Interviewer: We start with an antibody Fv against a HEAT repeat domain-containing protein from the Terrabacteria group.

The target is: MYEKVDEVLSENSSDNYFFDDEFLYVRELLSGFTENDWKDLTHNLKNKEDKYKIRLAYCIDEETGMNGFNVLLELLHENDEVVEYALDSLRSFDGEPYKNLIISDMSIIGKAENLLKNASLPVKRILEAFLQQNK

The starting design is: VH: EVQLVQSGAEVKKPGASVKVSCKASGYTFTDNDIHWVRQAPGQGLEWIGYIMPKYGFATYARKFQGRVTMTADTSTSTVYMELSSLRSEDTAVYYCARQLDSSDSGFAYWGQGTLVTVSS VL: DVQVTQSPSSLSASVGDRVTITCRSSQSIVRLNGKIYISWYLHKPGKAPQLLIYENSNRASGVPDRFSGSGSGTDFTLTISSLQPEDFATYYCQQHLRGIWTFGQGTKVEIK

Predicted structure:
């Protein structure tokens, strides 16, 4: 499973094709991930380009459980654009235990607040929704 | 020139299934997805779902989950949409459609339509 | 799923009139990159739909400049600045979010 996800995320497909259509195929593959697949993903993630990380963040939602949640948290250490996508996807993790983990981690909340200062209107709306959800 | 050519009209009884084909030409078949849209008489356009020929993966609108199956045959550049457990309200013109590939989400290319009539 | 609702359901107009059709989504469809995936179609009986506007405000190839799209958030409009005889048709908006496409119910533009 990891090899297939890695292949799709490494392709130079257009953003329209990926964000419109291809991401659902990646989500289907992620739903079949074993613990070894998650380990392979996280082991190799640091060395990937921002485009890869953005697409991965976009594909992760609460159906991936704690493994997906932890990947999104790791992506909060990346460039601002990656972080924006990771925070957007974290919005799907709005139940326990995730809500408590987000609220209790000042680095997560602080990251969102810092990005908000200079955000474009679409990003500002997402960051405000994220912060409101986790008050 | 991108072309989508569909199979001919069908007449079916309630409870049957119908399989409509859409043959694509003028582009690399696996580079783009095919959507299906229908219009019942006196009704608006209704999106059914899409298939990604590259992966053989399909997604369907909630209304059609469990009754629709889309498949692709890359050797003939043809997509199929099969709708089962037909009802009279499934009488419609069925279209296959493709997005313009590089810059938009709009359905720029359409097949000619296939009339499916469901009557007893 | 995101739903879109068109207004009005029908209208009567004369050649030369300015016509405005509204499409409202059940939730915001503006993406993080600022793009808005609202498309507008013209549909006449016996023909396939014709793409007019994509990504909210871009005219498709060959579409006259009397057609324009605009809007943000949940509210979007198609404007025909000076209605022509060939513009009497049914118009549909379409949104796309999270892999699901949804059409509005349509707006029929009839000769007055």
């Amino acid at each position: 499973m990891y090899e297939k996800v890695d292949e799709v995320l490494s392709e130079n497909s257009s953003d329209n094709y990926f964000f419109d259509d291809e991401f659902l195929y990646v989500r289907e593959l992620l739903s079949g991930f074993t613990e070894n697949d998650w380990k392979d993903l996280t082991h190799n993630l640091k060395n990937k380009e921002d485009k890869y990380k953005i697409r991965l963040a976009y594909c992760i939602d609460e159906e991936t459980g704690m493994n997906g949640f932890n990947v999104l948290l790791e992506l909060l250490h990346e460039n601002d654009e990656v972080v924006e996508y990771a925070l957007d996807s974290l919005r799907s993790f709005d139940g326990e235990p995730y809500k408590n983990l987000i609220i209790s981690d000042m680095s997560i909340i602080g990251k969102a607040e810092n990005l908000l200062k200079n955000a474009s209107l679409p990003v500002k709306r997402i960051l405000e929704a994220f912060l409101q959800q986790n008050k | 020139e991108v072309q989508l050519v569909q199979s001919g009209a069908e007449v079916k009884k309630p409870g049957a299934s119908v399989k409509v084909s859409c043959k694509a030409s003028g582009y690399t078949f696996t580079d783009n997805d095919i959507h299906w849209v229908r219009q019942a008489p006196g009704q608006g356009l209704e999106w059914i779902g899409y298939i990604m020929p590259k992966y053989g993966f399909a997604t369907y609108a909630r209304k059609f989950q469990g009754r629709v199956t889309m498949t692709a045959d890359t050797s003939t550049s043809t997509v199929y949409m099969e709708l089962s457990s037909l009802r009279s309200e499934d009488t419609a013109v069925y279209y296959c459609a493709r997005q313009l590939d590089s810059s938009d989400s709009g359905f720029a290319y359409w097949g000619q339509g296939t009339l499916v009539t469901v009557s007893s | 799923d995101v739903q879109v609702t068109q207004s009005p359901s029908s209208l009567s107009a004369s050649v030369g009139d300015r016509v405005t059709i509204t499409c409202r989504s059940s939730q915001s469809i503006v993406r993080l990159n600022g793009k808005i995936y609202i498309s507008w179609y013209l549909h006449k009986p016996g023909k396939a739909p014709q793409l007019l506007i994509y990504e909210n405000s871009n005219r498709a190839s060959g579409v006259p400049d009397r057609f324009s799209g605009s809007g943000s958030g949940t509210d979007f409009t198609l404007t025909i600045s000076s209605l022509q005889p060939e513009d009497f048709a049914t118009y549909y908006c379409q949104q796309h979010l999270r892999g699901i496409w949804t059409f509005g119910q349509g707006t029929k533009v009839e000769i007055k």

How does it sit?

Designer: Every structure and outcome here is predicted; none is measured. Numbering is sequential along each chain, with HC and LC marking the binder's heavy and light chains, and unmarked residues belonging to the target. HC Tyr55 and HC Phe57 lie against the helical surface around Tyr25, while HC Lys54 pairs with Glu11. LC Arg31 and LC His96 hold Asp20, and LC Leu32 nestles among Tyr85, Asp88, Val123 and Ile126.

Interviewer: What happens with HC p.Ser103Asp / LC p.Trp101Thr?

Designer: The modelled interface improves greatly, making this candidate the incumbent, on which further edits build. HC Asp103 keeps the serine's backbone hydrogen bond to Asn16 and adds side-chain bonds to Ser14 and Asn16. LC Trp101 only grazes Asp20 and Asp21; with the smaller threonine there, HC Tyr50 and LC His96 gain hydrogen bonds to Asp21. Either edit could be responsible.

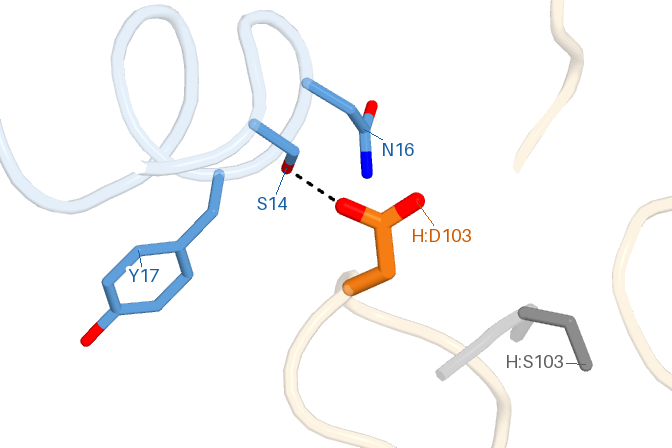
HC p.Ser103Asp, old side chain gray and new orange, with target Ser14, Asn16 and Tyr17 in blue. The close-ups each come from a single predicted structure, whose polar contacts are dashed; the text follows the consensus of the predictions, so the two can differ.

Interviewer: And HC p.Gln99Lys / LC p.Arg98Gln?

Designer: The pair is predicted to boost binding and is carried forward. LC Gln98 preserves the arginine's contacts with Asp20, Phe23 and Tyr58 without putting positive charge beside Arg27. HC Lys99 just reaches Asp21, where the glutamine has no lasting contact. Both plausibly improve the charge match.

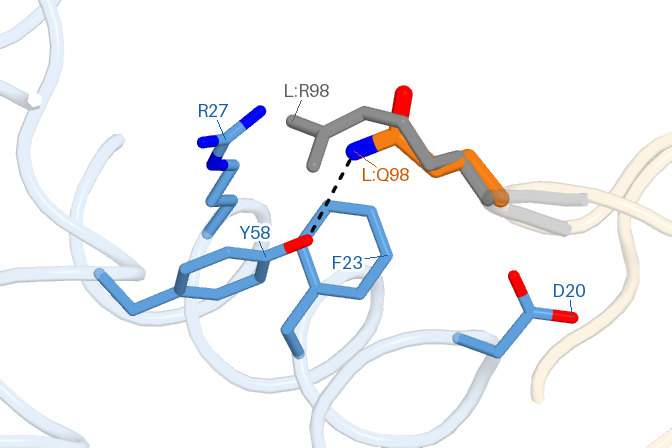
LC p.Arg98Gln with target Asp20, Phe23, Arg27 and Tyr58.

Interviewer: How about HC p.Tyr55Phe / HC p.Phe57Asn?

Designer: The modelled interface deteriorates sharply, so the incumbent stays. Lacking the hydroxyl, HC Phe55 keeps its packing but loses hydrogen bonds to Glu11 and Glu22. HC Asn57 still meets Tyr25 but gives up the ring's reach to Leu24 and Glu28. Both losses may matter.

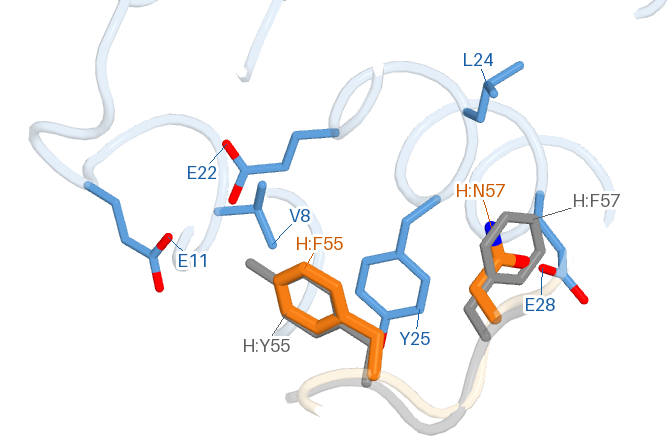
HC p.Tyr55Phe / HC p.Phe57Asn with target Glu11, Glu22, Leu24, Tyr25 and Glu28.

Interviewer: What does LC p.Gln98Ala / LC p.Gly99Ile do?

Designer: It is predicted to diminish binding and is dropped. Both new residues touch Phe23, but their predecessors' backbone hydrogen bonds to Asp20 disappear, as does the glutamine's bond to Tyr58. LC Arg31 and LC His96 also lose polar links to Asp20, suggesting that the loop sits differently.

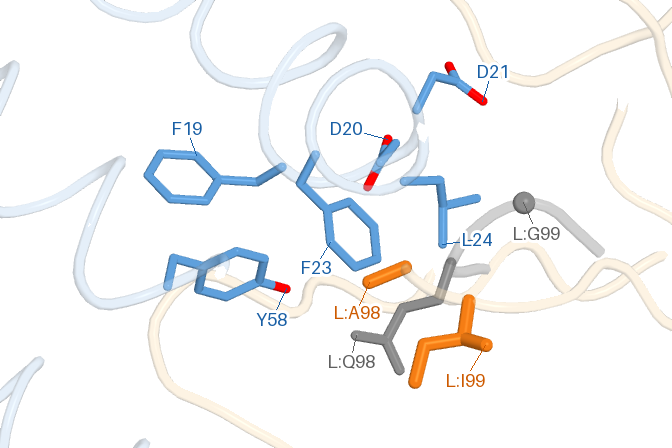
LC p.Gln98Ala / LC p.Gly99Ile with target Asp20, Phe23 and Tyr58.

Interviewer: And LC p.Val30Leu?

Designer: Predicted binding is essentially unchanged, and the valine stays. Neither side chain makes lasting contact with the target.

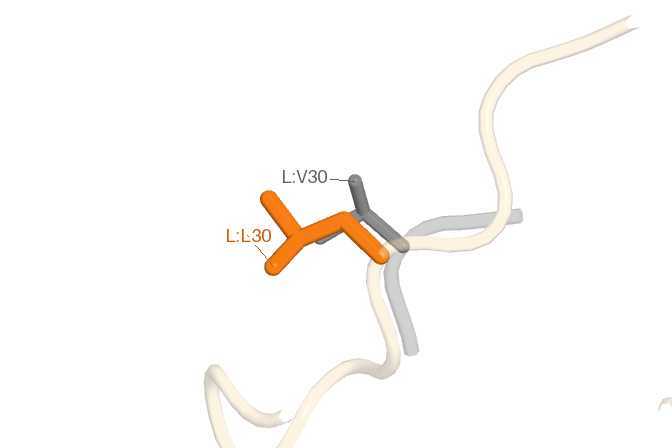
LC p.Val30Leu, with no target residue near enough to draw.

Interviewer: What about LC p.Ile29Asp?

Designer: The modelled interface improves, giving a new incumbent. The isoleucine has no stable target partner, whereas the aspartate forms a salt bridge with Arg91. HC Lys99 also pairs with Asp21, and LC Arg31 trades its Asp20 bridge for Tyr58's backbone, though it nears the like-charged Arg27. Other bonds to Asp20 go too, so the gain may reflect a wider rearrangement.

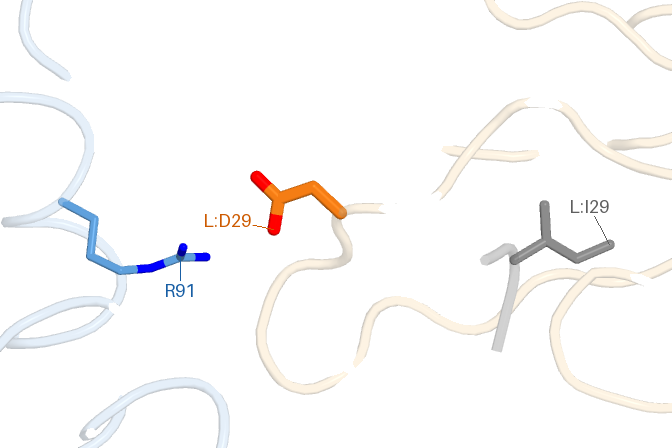
LC p.Ile29Asp with target Arg91.

Interviewer: How does HC p.Ser102Leu / LC p.Gln98Phe fare?

Designer: The modelled interface holds level, and neither edit is kept. HC Leu102 rests against Tyr17, which the serine only brushes, but LC Phe98 exchanges the glutamine's hydrogen bonds to Phe19 and Tyr58 for glancing contacts. Gain and loss may cancel.

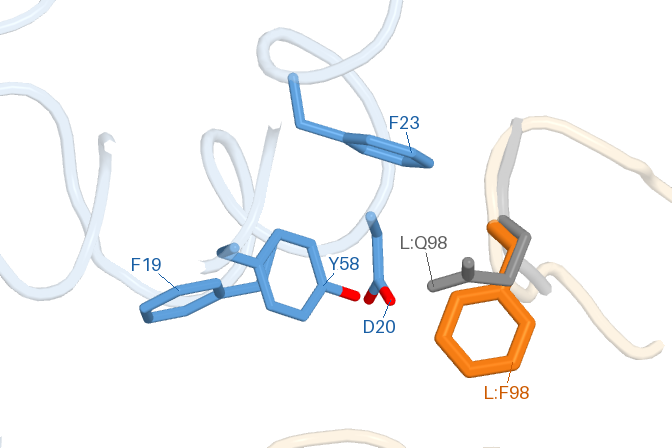
LC p.Gln98Phe with target Phe19, Asp20, Phe23 and Tyr58.

Interviewer: And LC p.Val30Tyr / LC p.Asn33Trp?

Designer: Predicted binding hardly moves, so the incumbent stands. LC Tyr30 reaches Arg125 and bonds through its backbone to Arg91, which the valine merely skims. LC Trp33 spreads over Asp15, Asn16, Phe19 and Tyr58 but forfeits the asparagine's hydrogen bond to Tyr85. The added bulk brings no clear advantage.

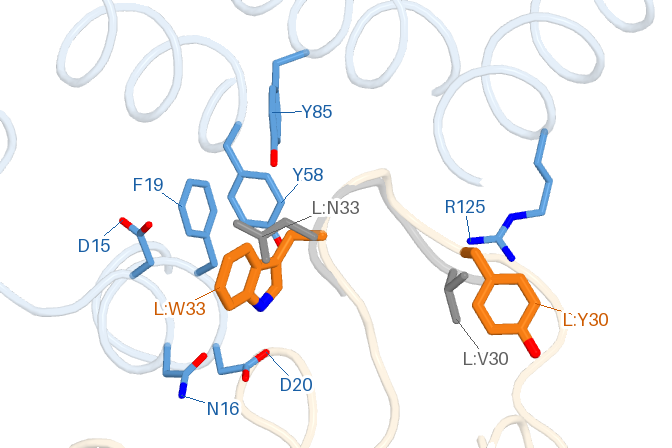
LC p.Val30Tyr / LC p.Asn33Trp with target Asp15, Asn16, Phe19, Tyr58, Tyr85 and Arg125.

Interviewer: What comes of HC p.Tyr50Val / LC p.Leu32Ile?

Designer: This candidate is predicted to diminish binding and is set aside. HC Val50 loses the tyrosine's hold on Asp21. LC Ile32, branching nearer the backbone than leucine, lets go of Asp88, Pro122 and Ile126, and the bridge from LC Asp29 to Arg91 breaks. Poorer fit at either position could explain it.

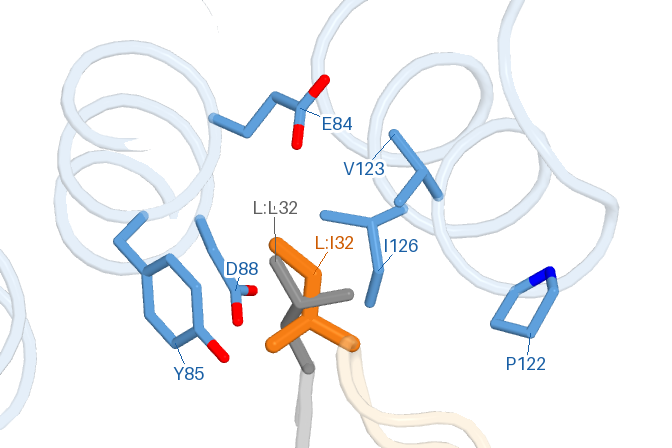
LC p.Leu32Ile with target Glu84, Tyr85, Asp88, Pro122, Val123 and Ile126.

Interviewer: And LC p.His96Arg / LC p.Gly99Lys?

Designer: Here the modelled interface deteriorates severely, and the incumbent remains. LC Arg96 turns the histidine's hydrogen bond with Asp21 into a salt bridge. However, LC Lys99 touches Leu24 in place of the glycine's backbone bond to Asp20, and the Arg91 bridge is lost. Complementary charge apparently cannot offset the disturbance.

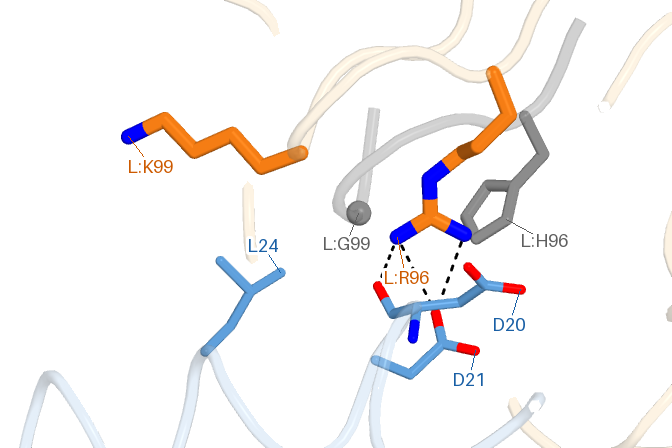
LC p.His96Arg / LC p.Gly99Lys with target Asp20, Asp21 and Leu24.

Interviewer: What about HC p.Tyr50Phe / LC p.Asn33Arg?

Designer: Binding is expected to stay about the same, so neither is adopted. HC Phe50 leaves Asp21 for Leu24, while LC Arg33 retains the bond to Tyr85 and adds a salt bridge with Asp15. The tyrosine's hydroxyl may be dispensable, or the new bridge may compensate.

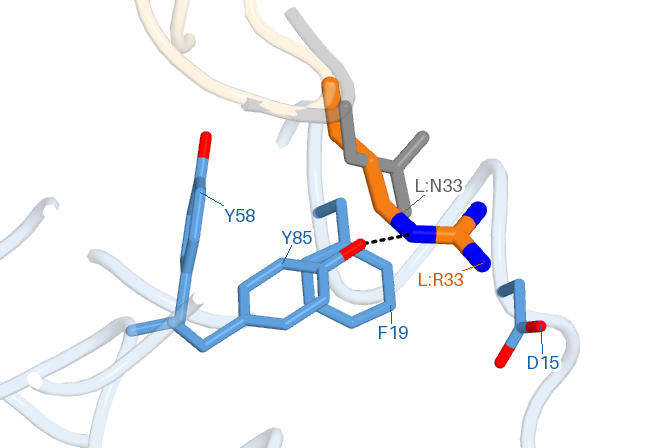
LC p.Asn33Arg with target Asp15, Phe19, Tyr58 and Tyr85.

Interviewer: How does HC p.Asp33Met / HC p.Phe57Val fare?

Designer: It is predicted to diminish binding greatly and is discarded. HC Met33 removes a like charge near Asp21, but also the hydrogen bond to Tyr17. HC Val57 loses Leu24 and Glu28, just as asparagine does there. That points toward the ring mattering, though neither candidate isolates it.

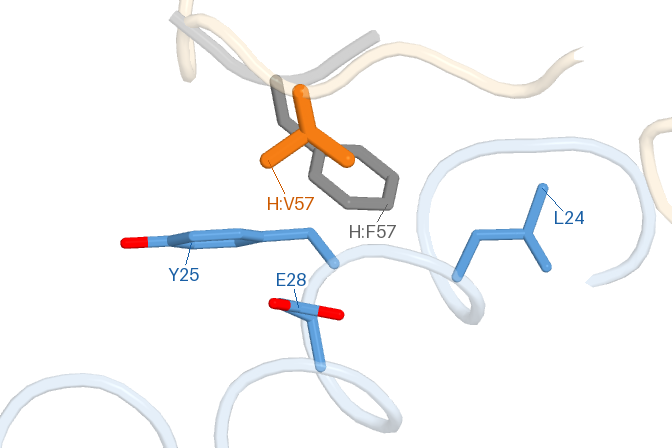
HC p.Phe57Val with target Leu24, Tyr25 and Glu28.

Interviewer: And LC p.Lys35Arg?

Designer: The modelled interface is comparable, so the lysine stays. Unlike it, the arginine hydrogen-bonds to Asn16 and pairs with Asp20. The contacts don't explain the lack of gain.

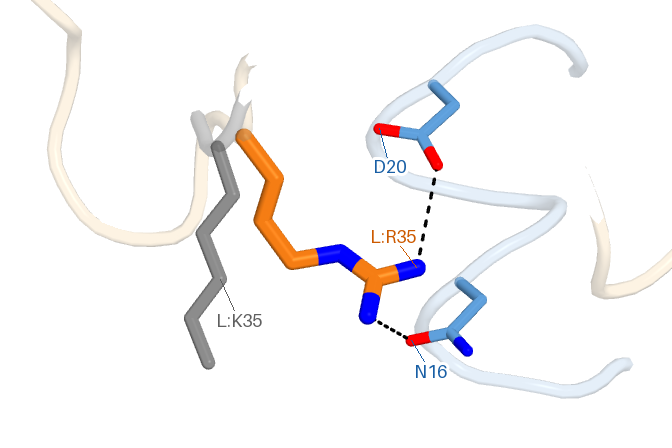
LC p.Lys35Arg with target Asn16 and Asp20.

Interviewer: What does LC p.Val30Leu / LC p.Ile36Asn do?

Designer: Predicted binding stays level, and the incumbent holds. LC Leu30 skims Arg91 and Ile126 as the valine does, and neither residue at LC position 36 engages the target steadily.

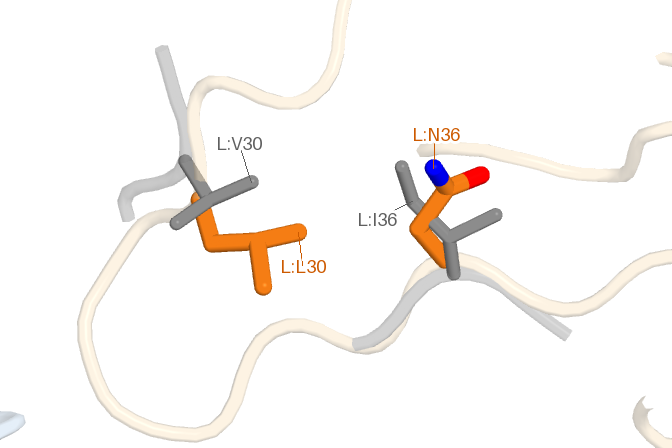
LC p.Val30Leu / LC p.Ile36Asn, with no target residue near enough to draw.

Interviewer: Which design comes out best overall?

Designer: The one carrying HC p.Gln99Lys / HC p.Ser103Asp / LC p.Ile29Asp / LC p.Arg98Gln / LC p.Trp101Thr. Its modelled interface improves greatly on the start and is predicted with confidence.

Its sequence is: VH: EVQLVQSGAEVKKPGASVKVSCKASGYTFTDNDIHWVRQAPGQGLEWIGYIMPKYGFATYARKFQGRVTMTADTSTSTVYMELSSLRSEDTAVYYCARKLDSDDSGFAYWGQGTLVTVSS VL: DVQVTQSPSSLSASVGDRVTITCRSSQSDVRLNGKIYISWYLHKPGKAPQLLIYENSNRASGVPDRFSGSGSGTDFTLTISSLQPEDFATYYCQQHLQGITTFGQGTKVEIK

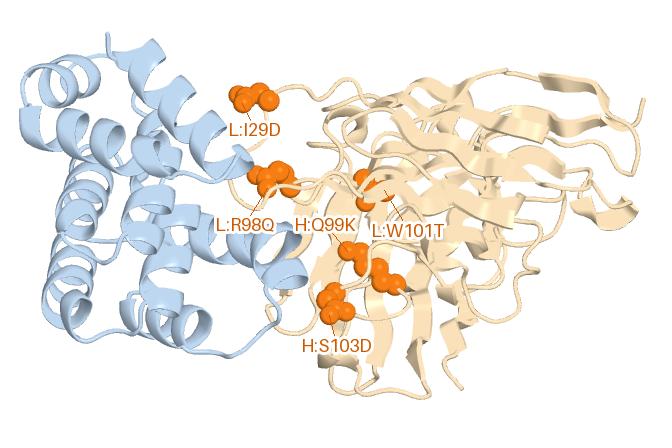
The final complex, with the target pale blue, the binder pale orange and changed side chains as orange spheres.

Interviewer: So what does this target want from a binder?

Designer: The predictions favor charge matched locally. An acid at LC position 29, facing Arg91, is the only gain traced to a single edit. Paired edits support HC Lys99 near Asp21, neutral LC Gln98 in place of an arginine near Arg27, and HC Asp103 by Asn16 together with the small LC Thr101.

They also favor keeping aromatic HC Tyr55 and HC Phe57 around Tyr25, a ring at HC position 50, and LC Leu32 between Tyr85 and Ile126. Hydrogen bonds from HC Asp33 to Tyr17, LC His96 to Asp21 and the backbone of LC Gly99 to Asp20 appear worth preserving too, although all of this rests on paired edits. The predictions argue against shrinking those rings or enlarging that glycine, and offer little reward for extra bulk at LC positions 30, 33 and 35.